Substitutions in a minibinder against 5-carboxymethyl-2-hydroxymuconate Delta-isomerase

The site on 5-carboxymethyl-2-hydroxymuconate Delta-isomerase posed a problem of mixed chemistry. Its largely helical surface set acidic and polar side chains beside aliphatic and aromatic ones, so a binder had to cover nonpolar patches without stranding the polar groups between them. All structures and outcomes here were predicted by computation, and none came from an assay.

Target sequence: MPHFTIEYSANLDDKLDIAEVVELVRSTAIETGIFPVGGVRVRAIRCEHYAIADGRPGFAFMAMLLRLGEGRDLAARKRAGDHIFAQLSHYLDPLFGDEGFALSFDMVVNDNETSWKRNSIHDLLIAEARHG

Starting binder sequence: GFPPGWTEAQRAVYEELLARIRADLDRPPSKEEVSEVLREAFRREYPGDPARVEAAVSRALILLRHEWRLLRRERS

The 76-residue binder initially laid helix 3 across target E20, E23, L24, S27, E31 and Y91, while its N-terminal loop met target A86, Q87 and H90. Each variant was made from the best design so far, called the baseline, and compared with it. Substitutions always refer to the binder.

(1) Y46→H + R52→L. Loop residue Y46 had hydrogen-bonded to target E31, while R52 in helix 3 had bonded to the backbone of that glutamate and rested against target G33. The predicted hold on the target became tighter, and both substitutions were carried forward. H46 made no steady contact, L52 lay against E31, and binder A56 lost its contact there. Leucine may have suited the nonpolar part of the glutamate, but the lost hydrogen bonds left the gain poorly explained.

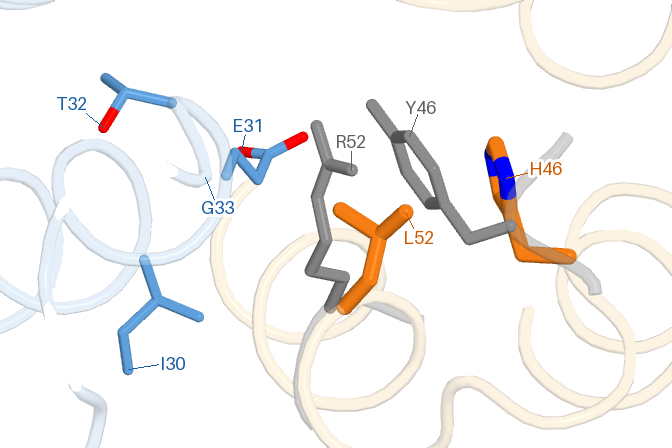
R52→L and Y46→H near target I30, E31, T32 and G33, with old side chains in gray, new ones in orange and target residues in blue. Each close-up shows one of several predicted models, with close polar atoms joined by dashes; some don't hold up in repeat predictions, and the text doesn't count them.

(2) P4→Q + E54→Y + R65→N + E67→L. Loop residue P4 had touched target Q87. In helix 3, E54 had paired with target R26 while lying near the like-charged E23, R65 had paired with target E20, and E67 had grazed target H90. The set was predicted to reduce affinity greatly, and the baseline stood. No reliable pose emerged. Removing two salt bridges and a rigid proline could each have contributed.

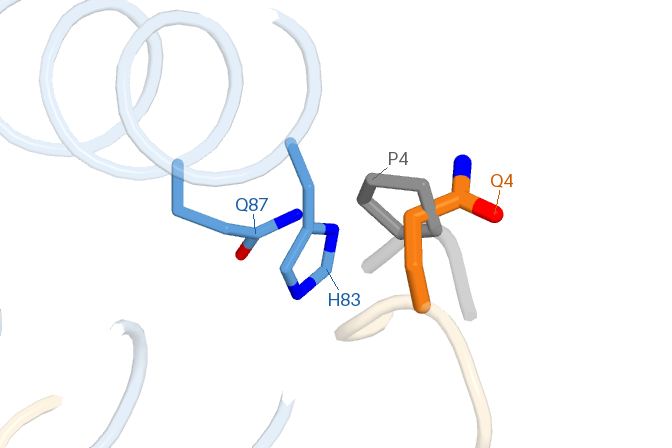
P4→Q beside target H83 and Q87.

(3) P4→G + L63→R. P4 had rested on target Q87, and L63 in helix 3 had only brushed target Q87 and H90. The modelled interaction lost strength, and the variant was set aside. R63 hydrogen-bonded to both residues, but G4 made no steady contact and binder W6 lost its bond to target E31. The new bonds may not have repaid a more flexible loop and a charge placed within the interface.

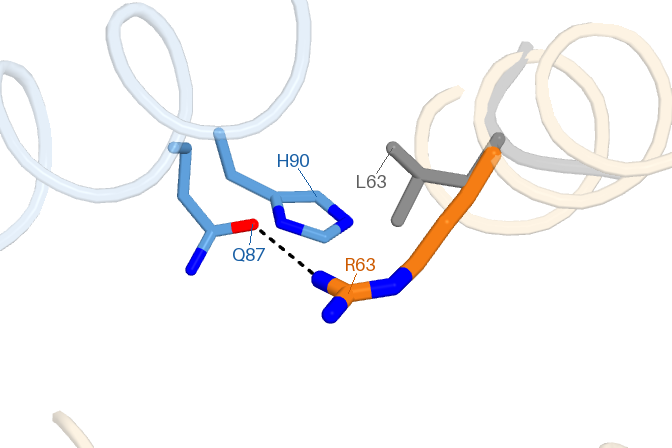
L63→R beside target Q87 and H90.

(4) D49→N + P50→A + R59→S. D49 and P50, at the entry to helix 3, had made no steady contact. R59, midway along it, had touched target L24, formed a salt bridge with E31 and hydrogen-bonded to Q87. The result was a stronger predicted binder, which became the baseline. S59 hydrogen-bonded to target S27 and E31. Binder F2 gained contact with target Q87 and H90, and P4 with target A86, although binder S58 and R69 each lost a hydrogen bond. A small hydroxyl may have allowed a closer fit than arginine, but its effect was not isolated.

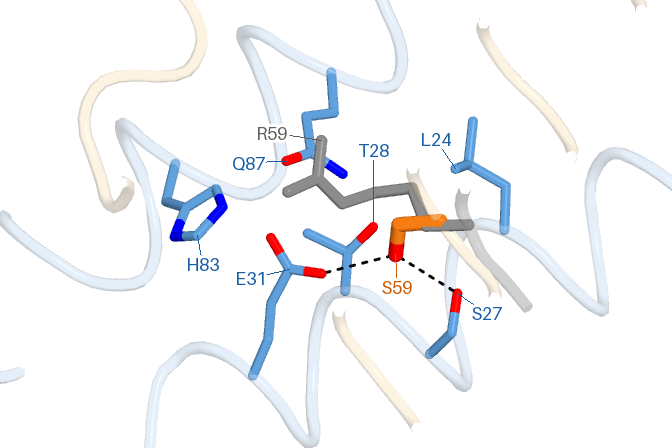
R59→S among target L24, S27, T28, E31 and Q87.

(5) H66→Y + E67→R. Late in helix 3, H66 had lain against target Y91 and bonded to its backbone, and E67 had hydrogen-bonded to target H90. The computed hold was much looser, and neither substitution was kept. Y66 touched target Y91 and P94 without the backbone bond, R67 scarcely reached H90, and binder F2 lost its contacts. Tyrosine probably could not reproduce the bonding geometry of the smaller imidazole.

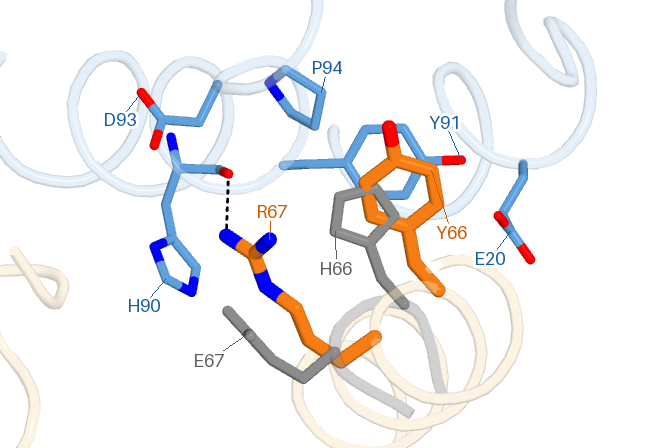
H66→Y and E67→R near target H90, Y91 and P94.

(6) A51→M + S58→D + L70→F. Along helix 3, A51 had grazed target I30 and V37, S58 had grazed target E23, R26 and S27, and L70 had rested on target P94. The combination was predicted to reduce affinity sharply and was dropped. M51 reached V37 and D58 formed a salt bridge with R26, but F70 left P94, and binder F2 and E67 lost their contacts with target H90. An aspartate near the acidic E23 may have added to the cost.

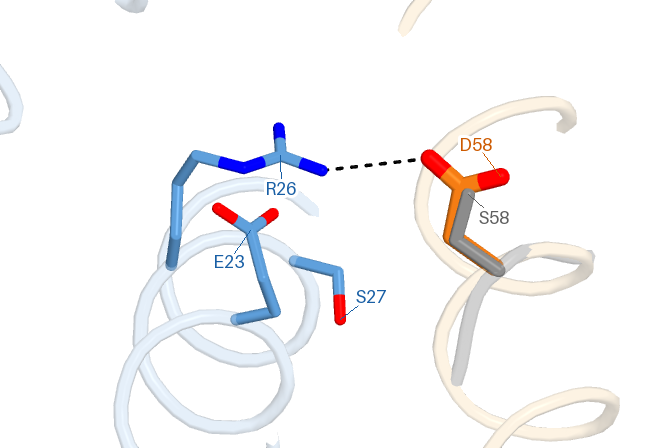
S58→D beside target E23, R26 and S27.

(7) L52→A + A55→Y. L52 had covered target E31, and A55, one helical turn along, had sat against target S27 and I30. The predicted interaction lost much of its strength, leaving the baseline unchanged. A52 made no steady contact, Y55 lay on I30 and E31, and binder F2 lost its contacts. Alanine was probably too short at 52, while a ring at 55 may have crowded a closely fitted position.

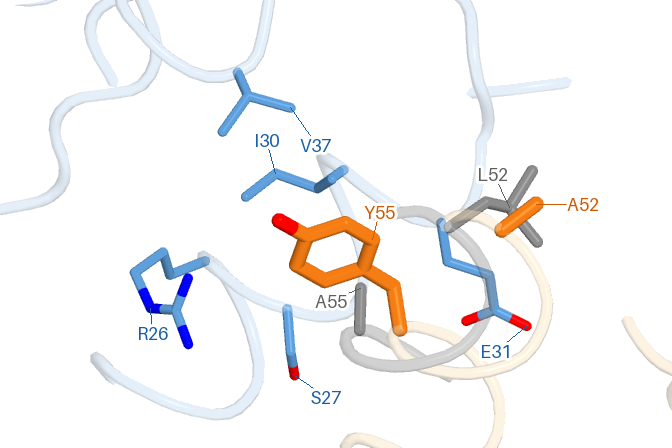
A55→Y and L52→A near target S27, I30, E31 and V37.

(8) F2→W + L52→Y + E67→K + R73→E. Loop residue F2 had spanned target A86, Q87 and H90. L52 had touched target E31, E67 had bonded to target H90, and R73 had no steady partner. The substitutions left a far weaker predicted binder and were discarded. The variant could not be placed with confidence. Two larger rings may have fitted badly, although two charge reversals clouded that reading.

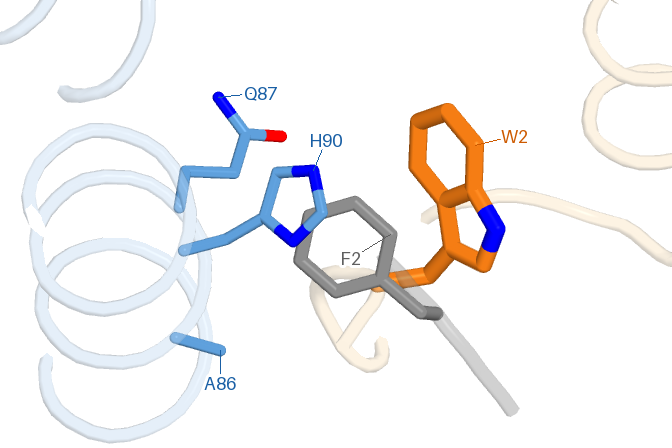
F2→W, overlaid on the baseline pose, beside target A86, Q87 and H90.

(9) A56→L + E67→A + R69→Y. In helix 3, A56 had touched target E31, E67 had bonded to target H90, and R69 had formed a salt bridge with target E20. The predicted hold was about as tight as before, so the baseline was retained. L56 still touched E31, while A67, Y69 and binder F2 lost their contacts. New hydrogen bonds from binder G5, S58 and S59 to target H83, E23 and Q87, respectively, may have compensated. Neither charged side chain appeared indispensable.

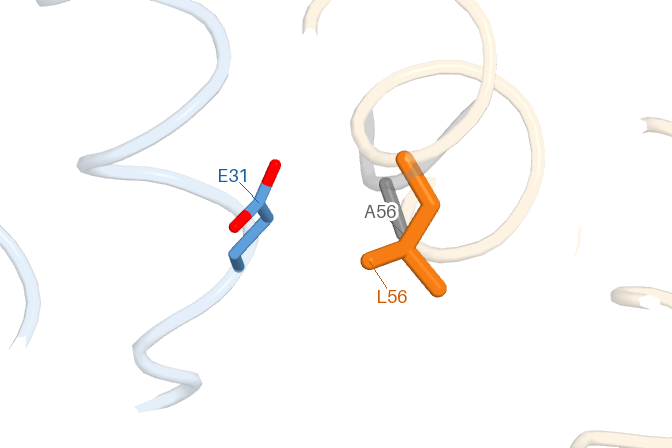
A56→L beside target E31.

(10) L52→Q + S59→D. L52 had lain against target E31, and S59 had hydrogen-bonded to target S27 and E31. The pair was predicted to reduce affinity greatly and was not adopted. No dependable pose was obtained. Aspartate plausibly replaced a hydrogen-bond donor with a charge repelled by E31, while glutamine made position 52 less hydrophobic.

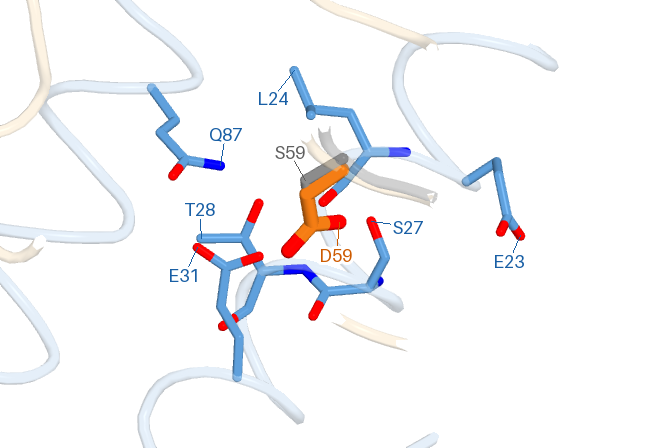
S59→D, overlaid on the baseline pose, among target E23, L24, S27, T28 and E31.

(11) F2→L + W6→L + S59→V + R73→E. F2 had covered target A86, Q87 and H90. Both loop residue W6 and S59 had hydrogen-bonded to target E31, S59 also to S27, and R73 had made no steady contact. The computed interaction weakened markedly, and the baseline stood. L2 only skimmed H90, and L6 and E73 had no steady partner. V59 touched target L24, S27, T28, E31 and Q87 but offered no hydroxyl. Depriving E31 of two donors was a likely cost.

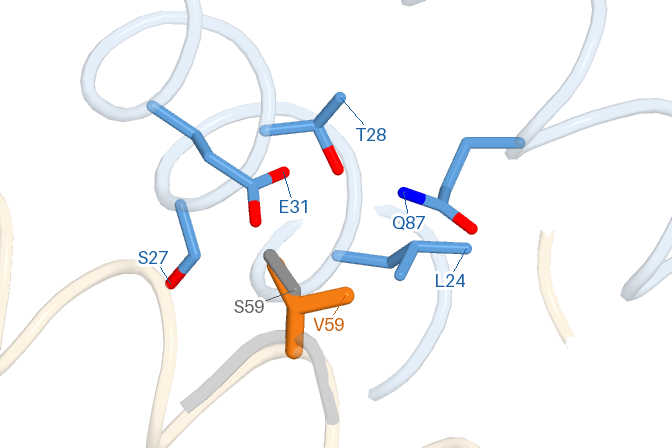
S59→V among target L24, S27, T28, E31 and Q87.

(12) L52→V + S59→V. L52 had rested on target E31, and S59 had bonded to target S27 and E31. The result was a much weaker predicted binder, which was set aside. V52 made only marginal contact, V59 lay on target L24, S27 and T28 without hydrogen bonds, and binder F2 and E67 lost their contacts with target H90. Valine seemed too short for 52 and too nonpolar for 59, and its branching is also unfavorable in helices.

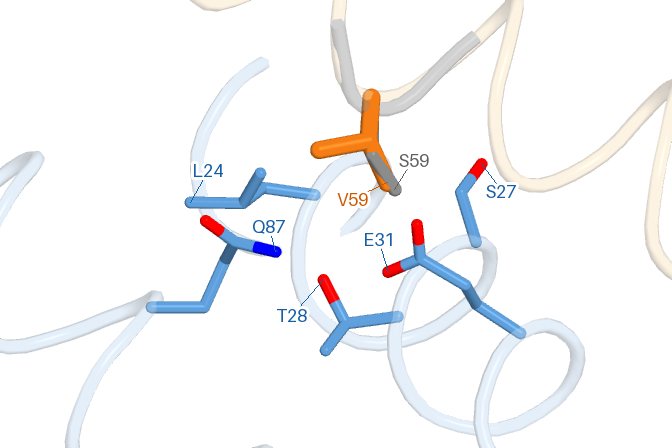
S59→V beside target L24, S27, T28 and E31.

(13) S59→G + L63→Q. S59 had bonded to target S27 and E31, and L63, one turn along, had packed against target L24. The modelled hold became looser, and neither substitution was kept. G59 just grazed L24 and S27. Q63 still touched L24 and added bonds to the side chain and backbone of target Q87. These apparently did not offset the missing serine hydroxyl or the less hydrophobic cover for L24.

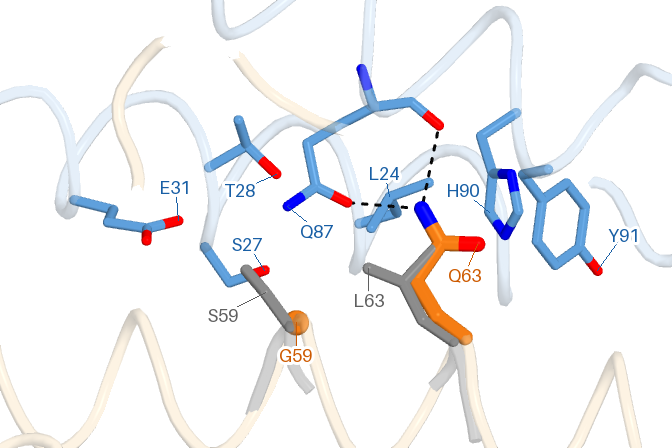
L63→Q and S59→G near target L24, S27, E31 and Q87.

(14) E15→G + A51→V + A56→G + E67→Q. E15 in helix 1 had made no steady contact. A51 had brushed target I30 and V37, A56 had touched target E31, and E67 had bonded to target H90. The set was predicted to enhance affinity and became the baseline. G15 remained without a partner, and V51, G56 and Q67 made only faint contacts, which did not explain the gain. Elsewhere, binder F2 left target Q87, met S89 and formed backbone hydrogen bonds to H90 and D93, while binder P4 left target H83 and A86. This reseating of the loop may have been responsible.

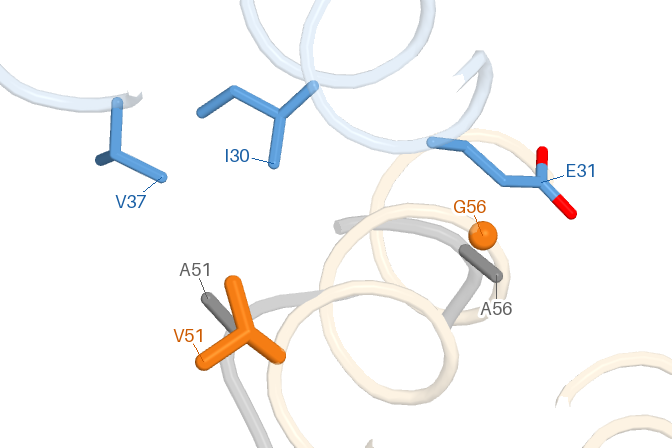
A51→V and A56→G near target I30, E31 and V37.

(15) Y14→I + L70→F. Y14 in helix 1 had both packed against and hydrogen-bonded to target H90, and L70 had rested on target P94. The predicted interaction lost considerable strength, and the variant was dropped. F70 kept P94, but I14 made no steady contact, and binder F2 lost target A86, S89 and its bond to H90. Y14 may have helped seat the loop, although phenylalanine at 70 had also featured in variant 6.

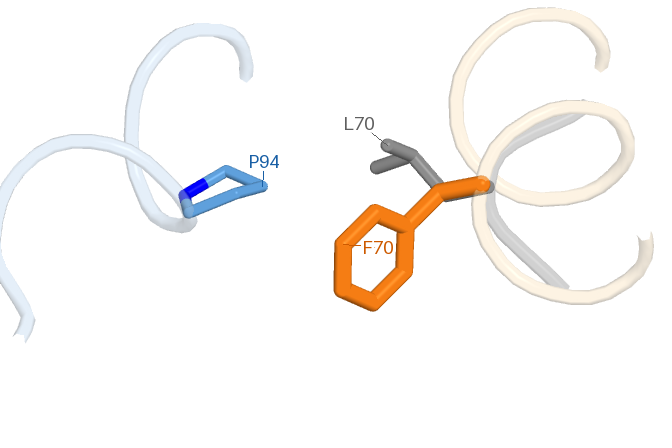
L70→F beside target P94.

(16) Y14→A + H66→Y. Y14 had engaged target H90, and H66 had bonded to both the backbone and side chain of target Y91. The pair left a far weaker predicted binder and was not retained. A14 had no steady partner, Y66 touched target Y91 and P94 without either bond, and binder F2 lost the same contacts as in variant 15. The pattern suggested that both original rings mattered for their hydrogen bonds as well as their packing.

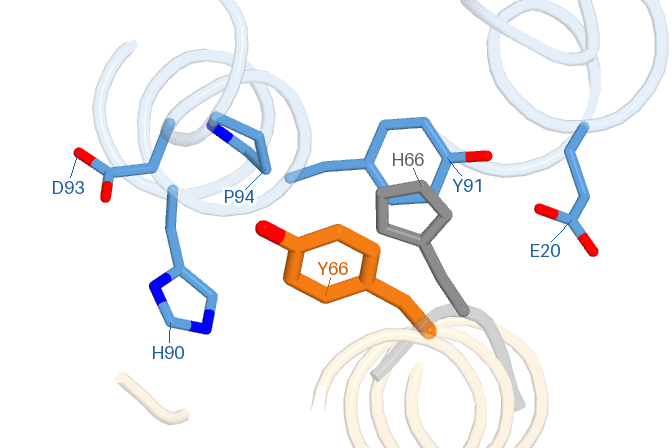
H66→Y near target H90, Y91 and P94.

(17) F2→L + P3→L + A55→E. F2 had lain on target A86, S89 and D93, with backbone bonds to H90 and D93. P3 had grazed target A86 and H90, and A55 had sat against target I30 and E31. The computed hold was much looser, and the baseline stood. No credible pose was found. Glutamate at 55 was probably repelled by E31, and the loop had lost both an aromatic ring and a stiffening proline.

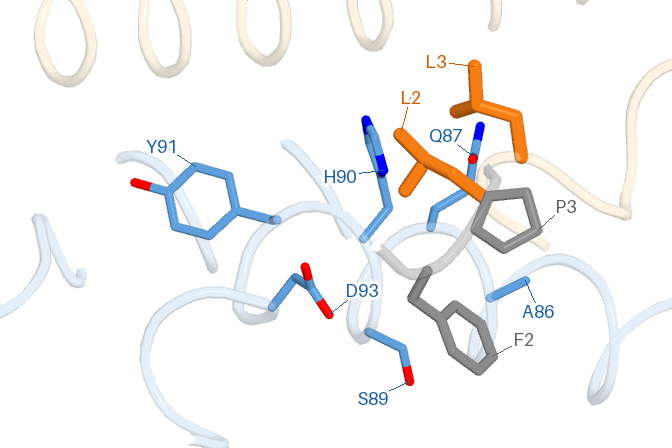
F2→L and P3→L, overlaid on the baseline pose, near target A86, S89, H90 and D93.

The best design overall was variant 14, which carried E15→G + Y46→H + D49→N + P50→A + A51→V + R52→L + A56→G + R59→S + E67→Q. It was predicted to bind far better than the starting design, with a confidently modelled interface.

Final binder sequence: GFPPGWTEAQRAVYGELLARIRADLDRPPSKEEVSEVLREAFRREHPGNAVLVEAGVSSALILLRHQWRLLRRERS

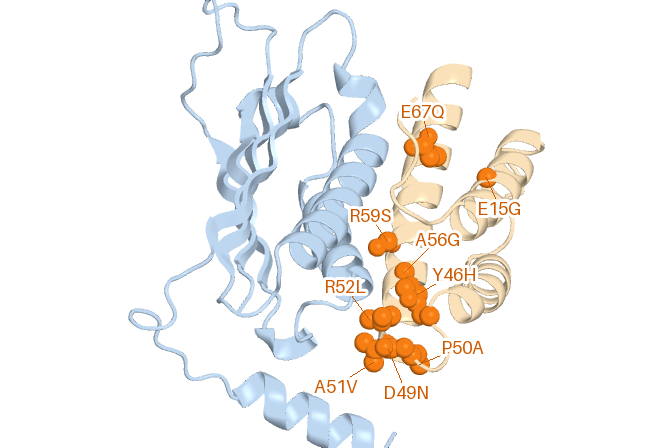
The final complex, with the target in pale blue, the binder in pale orange and side chains that differ from the start as orange spheres.

Because substitutions came in groups, the preferences at single positions remained inferences. Around target E31, the predictions favored uncharged hydrogen-bond donors, supplied in the final model by binder W6, Q10 and H46, together with nonpolar cover from leucine at 52 and alanine at 55. At binder position 59 they favored serine, whose small polar side chain ultimately bonded to target S27 and T28. Binder I62 and L63 provided aliphatic cover for target L24.

On the neighboring target helix, the predictions favored phenylalanine at binder position 2 against A86, S89 and D93, proline at 4 and tyrosine at 14 against H90, histidine at 66 bonded to Y91, and leucine at 70 on P94. Binder R69 paired with target E20, although that bridge appeared replaceable. The predictions disfavored variants with acidic side chains at 55, 58 or 59, valine or glycine at 59, shorter side chains at 52, larger rings at 2, 55, 66 or 70, or polar replacements at 63, even when these added hydrogen bonds.